Client: How does a nanobody grip a helical surface where charged side chains crowd around exposed hydrophobic ones? My target is the designed protein DA05R1.

Target sequence: ADENIAKFEKAYKKAEELNQGELMGRALYNIGLEKNKMGKAREAAEYFFRAAIVFYKEHDTDGLRRAAKSLKEAITAIPEEEGRKEAKEMAKKAEEWLQAEQNN

Starting nanobody: QVQLVESGGGLVRPGGSLRLSCAASGSISNFFALGWYRQAPGKQRELVARILIYGITNYADSVKGRFTISRDNAKNAVYLQMNSLKPEDTAVYYCNAESLVSGDLQYWGQGTQVTVSS

The two are predicted to dock like this:
């Protein structure tokens, strides 16, 4: 429920204060999971994309892979009128980042 | 805190054009999304256009092909080019910013009036 999201938001802010980017990405990813449980697939996709941005900046390839996969999986549950096309664009960008990290 | 300052609104005839500008203050590089919303009298505020940090855009169906959102990273500003304006575009237009680092935190400008009338 919303309790878990509030907890992860607090974890994000603490990780940010401590400049712990991997923990920032994990907090965003967990919010995405909670949004998925609530049936809010578009919001989940955006949180997975926020996590992917952080994981990419931190060169956390495992985190990026997980976020990209979850983002792609969320797309099928997004109604067309709720921005499925935009979610596909986010997934494409995250996959490009993942491929770049794996080639290094 | 982020402050947003809109400009460019006004009165225009149907078929005309306007360009709205929104300048953000504060931490410029942290915006996950920037956007324009509008509210006509007696109606709910609605999304017009939104642009994510890496250029992904989303438009309301009613404005597709007529409006274009863009951003200028050097100026930390977002723009809305509005072409082929119609009377139904009459509304107060609000700039919105959503930070990457704060989940649901959103910032709003005070709004700029756009009136499309003969």
């Amino acid at each position: 429920a919303d309790e878990n999201i509030a907890k992860f938001e607090k974890a994000y802010k603490k990780a940010e204060e401590l400049n712990q980017g991997e923990l920032m990405g994990r907090a965003l990813y967990n919010i995405g999971l909670e949004k998925n449980k609530m049936g809010k697939a578009r919001e989940a996709a955006e949180y997975f994309f926020r996590a992917a941005i952080v994981f990419y900046k931190e060169h956390d390839t495992d985190g990026l892979r997980r976020a990209a996969k979850s983002l792609k999986e969320a797309i099928t549950a997004i109604p067309e009128e709720e921005g499925r096309k935009e979610a596909k664009e986010m997934a494409k960008k995250a996959e490009e980042w993942l491929q770049a990290e794996q080639n290094n | 805190q982020v402050q947003l300052v809109e400009s460019g609104g006004g009165l225009v005839r149907p078929g005309g054009s306007l360009r709205l500008s929104c300048a953000a203050s504060g931490s410029i590089s942290n915006f996950f999304a920037l956007g324009w919303y509008r509210q006509a009298p007696g109606k709910q505020r609605e999304l017009v256009a939104r642009i994510l940090i890496y250029g992904i855009t989303n438009y309301a169906d009613s404005v597709k092909g007529r409006f274009t959102i863009s951003r200028d990273n050097a100026k930390n500003a977002v723009y809305l080019q509005m072409n082929s304006l119609k009377p139904e575009d009459t509304a107060v237009y609000y700039c919105n910013a959503e930070s990457l680092v704060s989940g649901d935190l959103q910032y709003w400008g005070q709004g700029t009036q756009v009136t499309v009338s003969s």

Consultant: It has to cover the nonpolar patches while accommodating the charges beside them. The structures here are computed, as is every gain or loss in binding, and none has been checked by measurement. Numbering runs sequentially along each chain, without an antibody scheme.

Client: What does p.Arg50Asp in CDR2 do, together with p.Ser99Glu in CDR3?

Consultant: The pair is predicted to weaken binding sharply, and no reliable pose emerges. Binder Arg50 normally forms a salt bridge with target Glu46, despite lying near target Arg42, while Ser99 makes a backbone hydrogen bond to target Arg50. Aspartate may repel Glu46, but neither mutation is isolated.

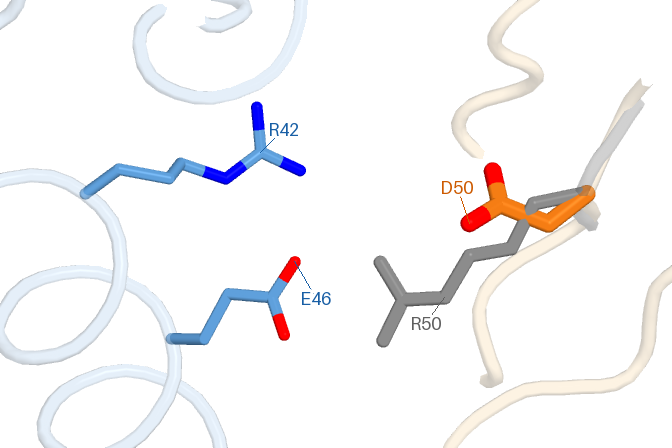
Binder p.Arg50Asp, overlaid on the earlier pose near target Arg42 and Glu46, with the old side chain gray, the new one orange and target residues blue. Each close-up shows one of several predicted models, with close polar atoms joined by dashes; the text follows the consensus of the predictions, so the two can differ.

Client: And p.Phe32Asp in CDR1 with p.Asn58Phe in CDR2?

Consultant: This candidate is a much poorer predicted binder, with no dependable placement. The original Phe32 lies against target Glu46, Phe49, Arg50 and Ile53, whereas Asn58 only grazes target Glu86. Losing the ring is a plausible cause, though the effects are entangled.

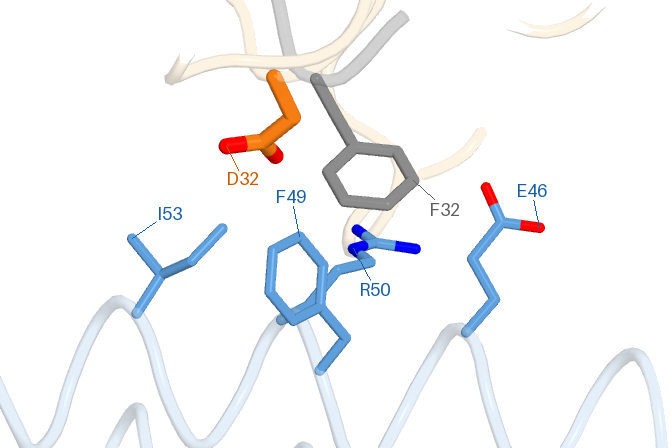
Binder p.Phe32Asp with target Glu46, Phe49, Arg50 and Ile53.

Client: What about p.Leu52Thr alone, in CDR2?

Consultant: It comes out far behind in the prediction. Leucine rests on target Phe49 and Met90, and threonine yields no trustworthy pose. It is probably too short and polar for that hydrophobic patch.

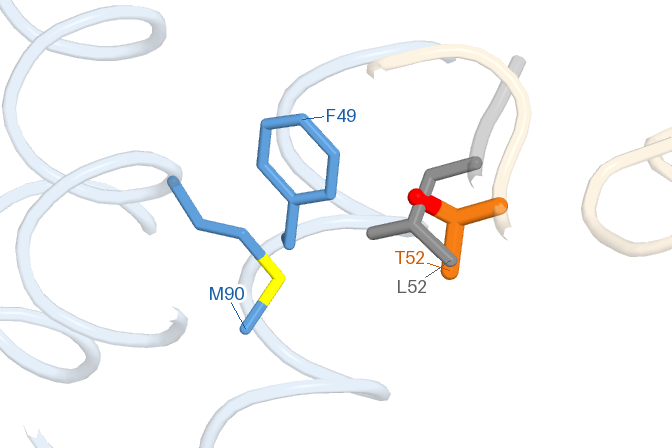
Binder p.Leu52Thr with target Phe49 and Met90.

Client: Suppose we combine p.Tyr54Leu in CDR2 and p.Asp104Glu in CDR3?

Consultant: Predicted binding falls steeply, and the complex is left uncertain. Tyr54 covers target Ile53 and Trp97, which leucine may do less well. Asp104 sits near the like-charged target Glu9, and glutamate keeps that charge. Either mutation could be responsible.

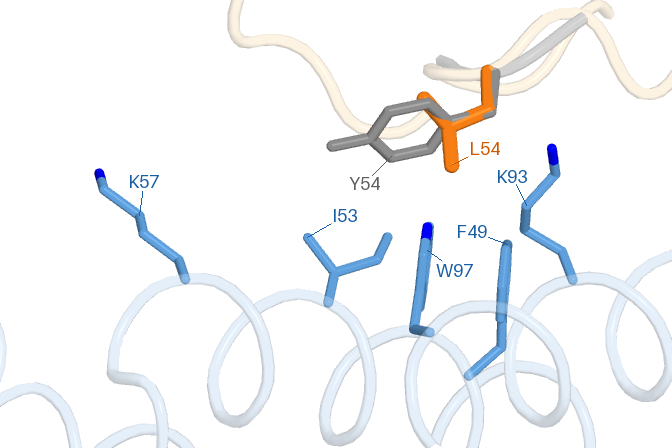
Binder p.Tyr54Leu with target residues including Ile53 and Trp97.

Client: How does p.Phe32Glu fare by itself?

Consultant: It is predicted to weaken binding greatly, leaving no credible pose. Glutamate would put a negative charge beside target Glu46 and take the ring away from target Phe49 and Ile53, both likely costs.

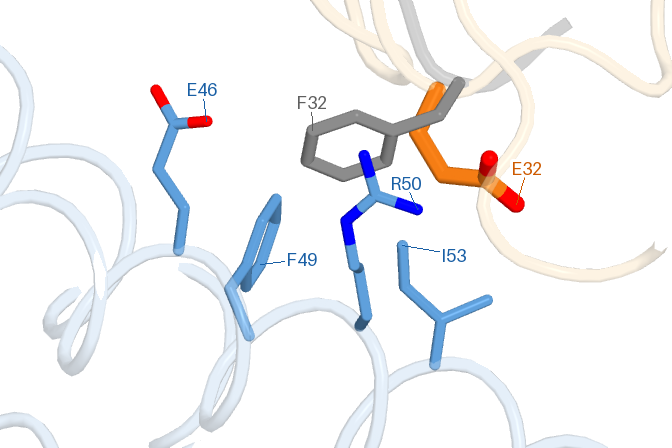
Binder p.Phe32Glu on the earlier pose, beside target Glu46, Phe49, Arg50 and Ile53.

Client: And p.Gly103Ser in CDR3?

Consultant: That is predicted to strengthen binding, so it replaces the starting design as the current lead. Glycine hardly reaches target Tyr47, while the serine variant forms a backbone hydrogen bond with it. Being less flexible, serine may steady the loop in a suitable shape.

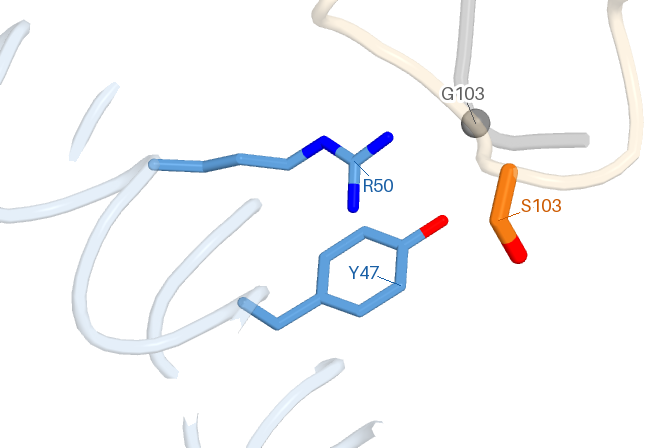
Binder p.Gly103Ser near target Tyr47 and Arg50, with the old binder overlaid on the new pose.

Client: Keeping Ser103, what if we add p.Leu100Trp and p.Val101Lys in CDR3?

Consultant: The candidate falls well behind the current lead in the prediction, without a settled pose. Leu100 lies against target Arg50 and hydrogen-bonds to it through the backbone, and Val101 touches target Tyr12. Added bulk or added charge could disturb this fit.

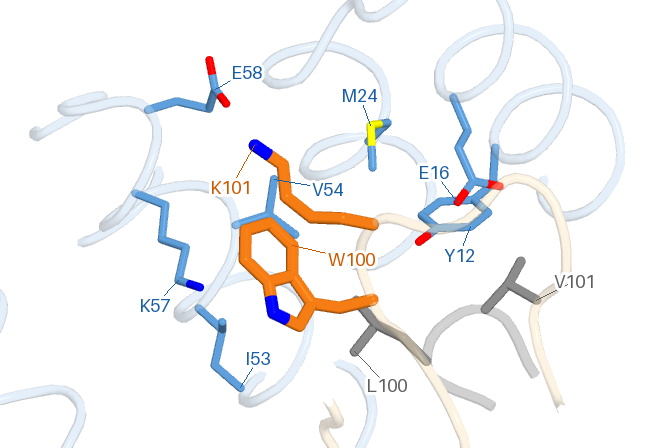
Binder p.Leu100Trp and p.Val101Lys with target residues including Tyr12, Ile53 and Val54.

Client: What happens with p.Leu52Phe?

Consultant: It makes a poorer predicted binder. Leucine touches target Met90, but phenylalanine finds no stable contact. Binder Phe32 also loses target Phe49, and binder Arg50 moves away from target Arg42 and loses its salt bridge to Glu46. Although Val101 gains contacts with target Leu28 and Tyr47, the larger ring seems to unseat its neighbors.

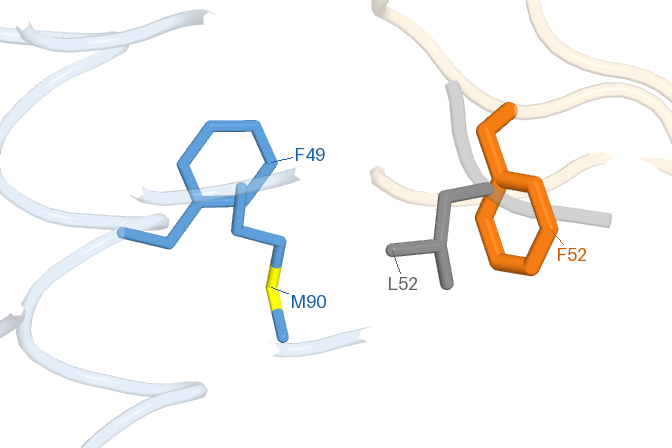
Binder p.Leu52Phe with target Phe49 and Met90.

Client: And p.Phe32Tyr?

Consultant: Tyrosine is predicted to weaken binding. It keeps phenylalanine's packing and adds a hydrogen bond to target Glu46, so the contacts don't explain the loss. Partly burying a hydroxyl may cost more than the bond returns.

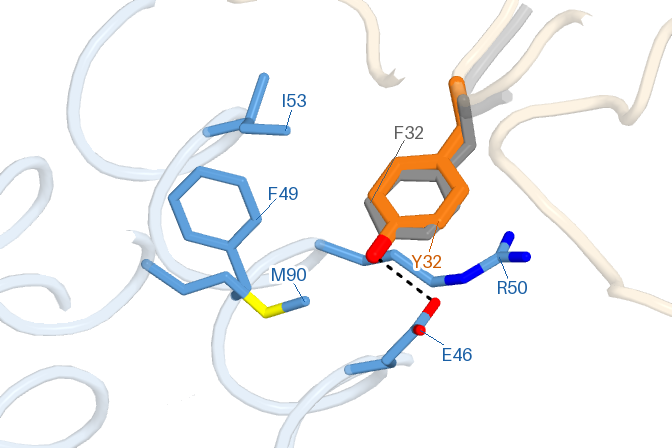
Binder p.Phe32Tyr with target Glu46, Phe49, Arg50, Ile53 and Met90.

Client: Where does p.Leu100Met land?

Consultant: It comes out ahead in the prediction and joins Ser103 in the current lead. Methionine keeps leucine's backbone hydrogen bond and packing with target Arg50, and also reaches target Ile53, which leucine in the previous lead does not. Binder Val101 picks up target Lys13. A flexible, unbranched chain may follow this surface more closely.

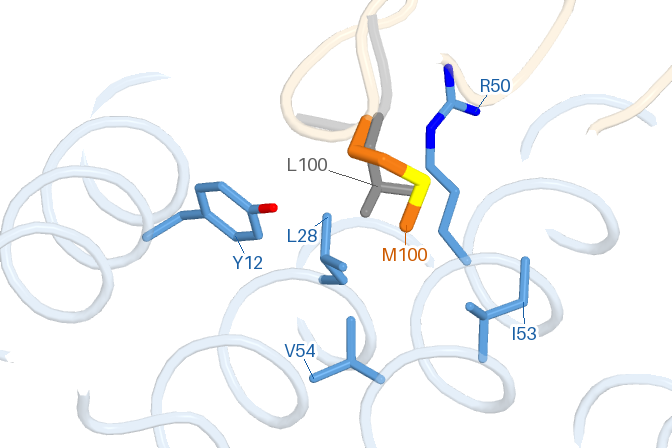
Binder p.Leu100Met with target Tyr12, Leu28, Arg50, Ile53 and Val54.

Client: What does p.Leu52Asn do on that background?

Consultant: Predicted binding is much weaker. Leucine nestles against target Phe49 and Met90, while asparagine only brushes them. Binder Arg50 also ends up near target Arg50, a like charge, and Val101 trades target Lys13 for a backbone hydrogen bond to Tyr47. Taken with threonine and phenylalanine, this suggests the position needs both nonpolar character and leucine's shape.

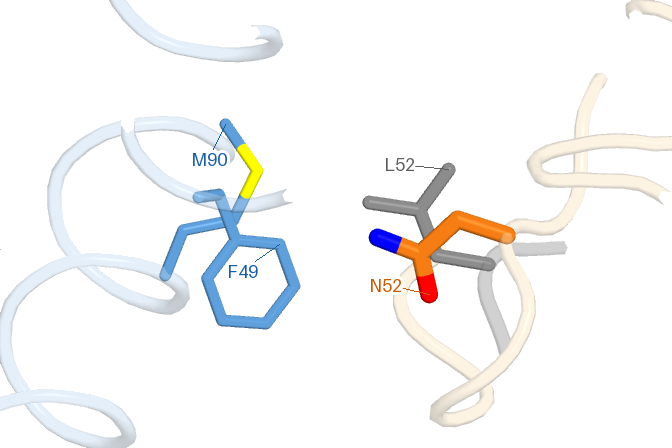
Binder p.Leu52Asn with target Phe49 and Met90.

Client: How about p.Ile56Glu with p.Asn58Tyr, both in CDR2?

Consultant: Together they come out far behind in the prediction. Ile56 spans target Phe49, Glu86, Glu89 and Met90, whereas glutamate touches only target Lys93. Tyr58 extends asparagine's contact with target Glu86 to Glu89 and Met90, but binder Leu52 loses Met90, and binder Lys64 approaches the like-charged target Lys85. Lost hydrophobic cover may matter, though the blame cannot be apportioned.

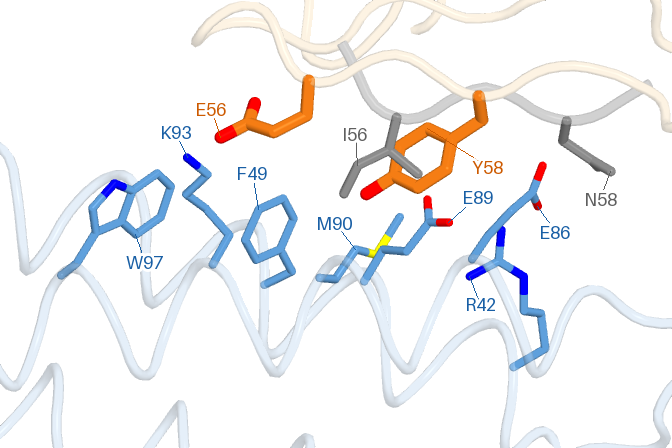
Binder p.Ile56Glu and p.Asn58Tyr with target residues including Phe49, Glu86, Glu89, Met90 and Lys93.

Client: And p.Ile53Leu in CDR2 with p.Val101Ala in CDR3?

Consultant: This is a better predicted binder, and the current lead takes on both mutations. Binder Leu53 settles against target Ile53, which the binder's isoleucine scarcely meets. Ala101 keeps target Tyr12 but gives up valine's contacts with Glu9 and Lys13, and binder Asp104 lies near target Glu9 again. Closer packing at position 53 could explain the gain, as could less bulk at 101.

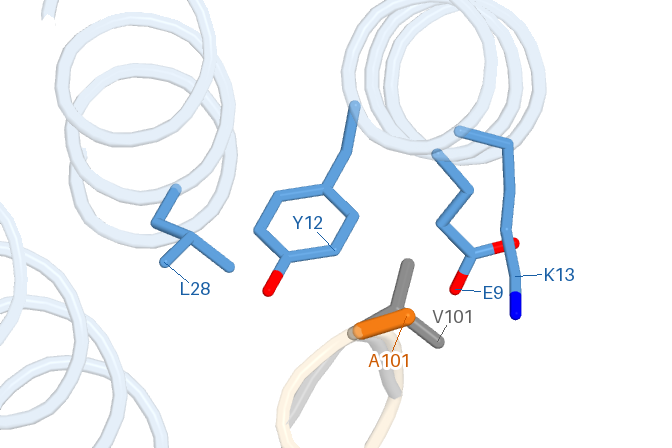
Binder p.Val101Ala with target Glu9, Tyr12, Lys13 and Leu28.

Client: From there, what do p.Leu52Glu and p.Tyr54Ser do?

Consultant: They are predicted to weaken binding severely, and no convincing pose remains. Leu52 covers target Met90, and Tyr54 covers target Ile53 and Trp97. An acid and a small polar residue presumably serve those greasy surfaces badly, though their shares are unknown.

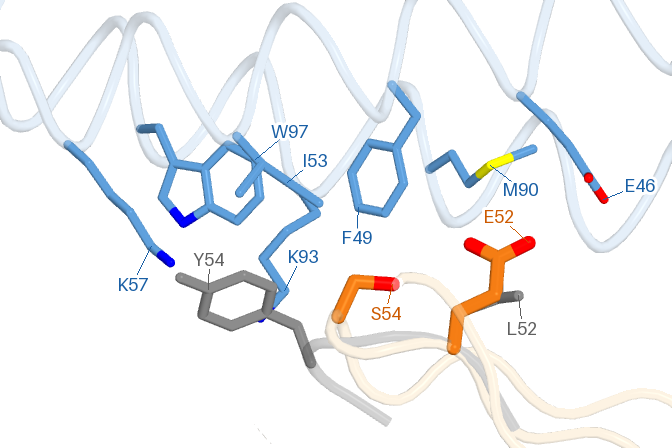
Binder p.Leu52Glu and p.Tyr54Ser on the earlier pose, with target residues including Phe49, Ile53, Met90 and Trp97.

Client: What about p.Phe32Gln?

Consultant: Glutamine is a far poorer predicted binder. Of phenylalanine's partners it retains only target Arg50, losing Glu46, Phe49 and Ile53, and binder Ser99 loses its backbone hydrogen bond to that arginine. Since glutamine is neutral, the trouble with acids here probably goes beyond charge to the missing ring.

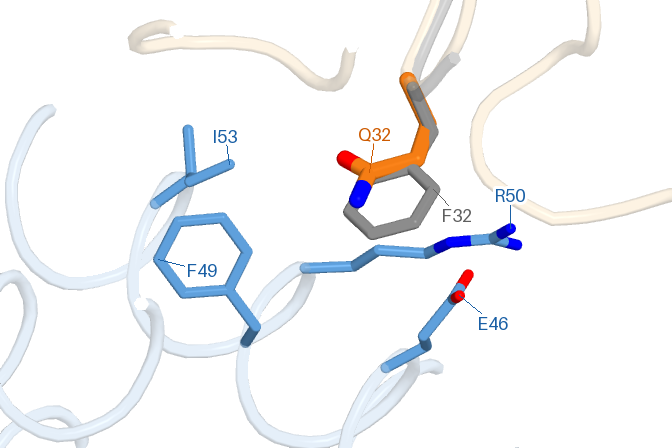
Binder p.Phe32Gln with target Glu46, Phe49, Arg50 and Ile53.

Client: And p.Ile56Arg?

Consultant: It trails the current lead widely in the prediction. Arginine touches target Glu89 and forms a salt bridge with it, but abandons isoleucine's contacts with target Phe49, Glu86 and Met90. The ion pair apparently cannot repay that lost packing.

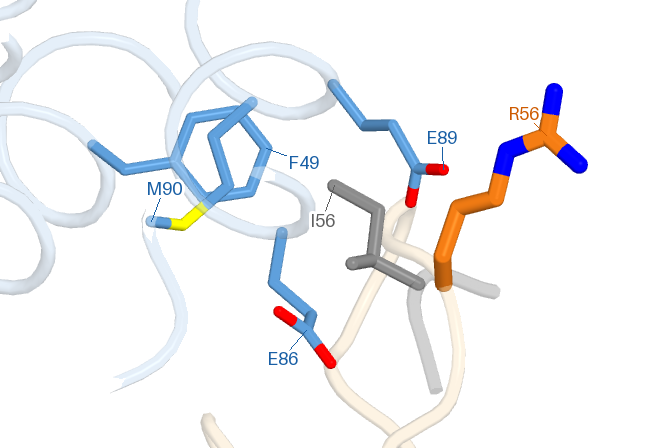
Binder p.Ile56Arg with target Phe49, Glu86, Glu89 and Met90.

Client: Which design is best overall?

Consultant: The one carrying p.Ile53Leu, p.Leu100Met, p.Val101Ala and p.Gly103Ser. It comes out far ahead of the start in the prediction, with a confidently modelled interface.

Final sequence: QVQLVESGGGLVRPGGSLRLSCAASGSISNFFALGWYRQAPGKQRELVARILLYGITNYADSVKGRFTISRDNAKNAVYLQMNSLKPEDTAVYYCNAESMASSDLQYWGQGTQVTVSS

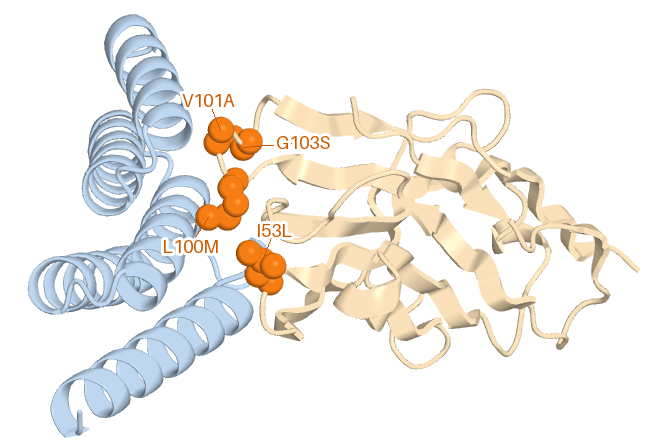
The final complex, with the target pale blue, the binder pale orange and side chains that differ from the start as orange spheres.

Client: So what does this target want from a binder?

Consultant: The predictions favor well-fitted hydrophobic cover over target Phe49, Ile53, Met90 and Trp97. On the binder, that means phenylalanine at 32, leucine at 52 and isoleucine at 56. Tyr54 and Leu53 contribute packing too, though neither is varied alone.

Around that core, the favored design keeps salt bridges from binder Arg50 to target Glu46 and from binder Glu98 to target Arg50. In CDR3, the predictions favor flexible methionine at 100 and serine at 103, whose backbone bonds to target Tyr47, and they accommodate a small alanine at 101.

They disfavor polar or charged replacements at binder positions 32, 52 and 56, an aromatic ring at 52, and giving up snug nonpolar packing for a single salt bridge.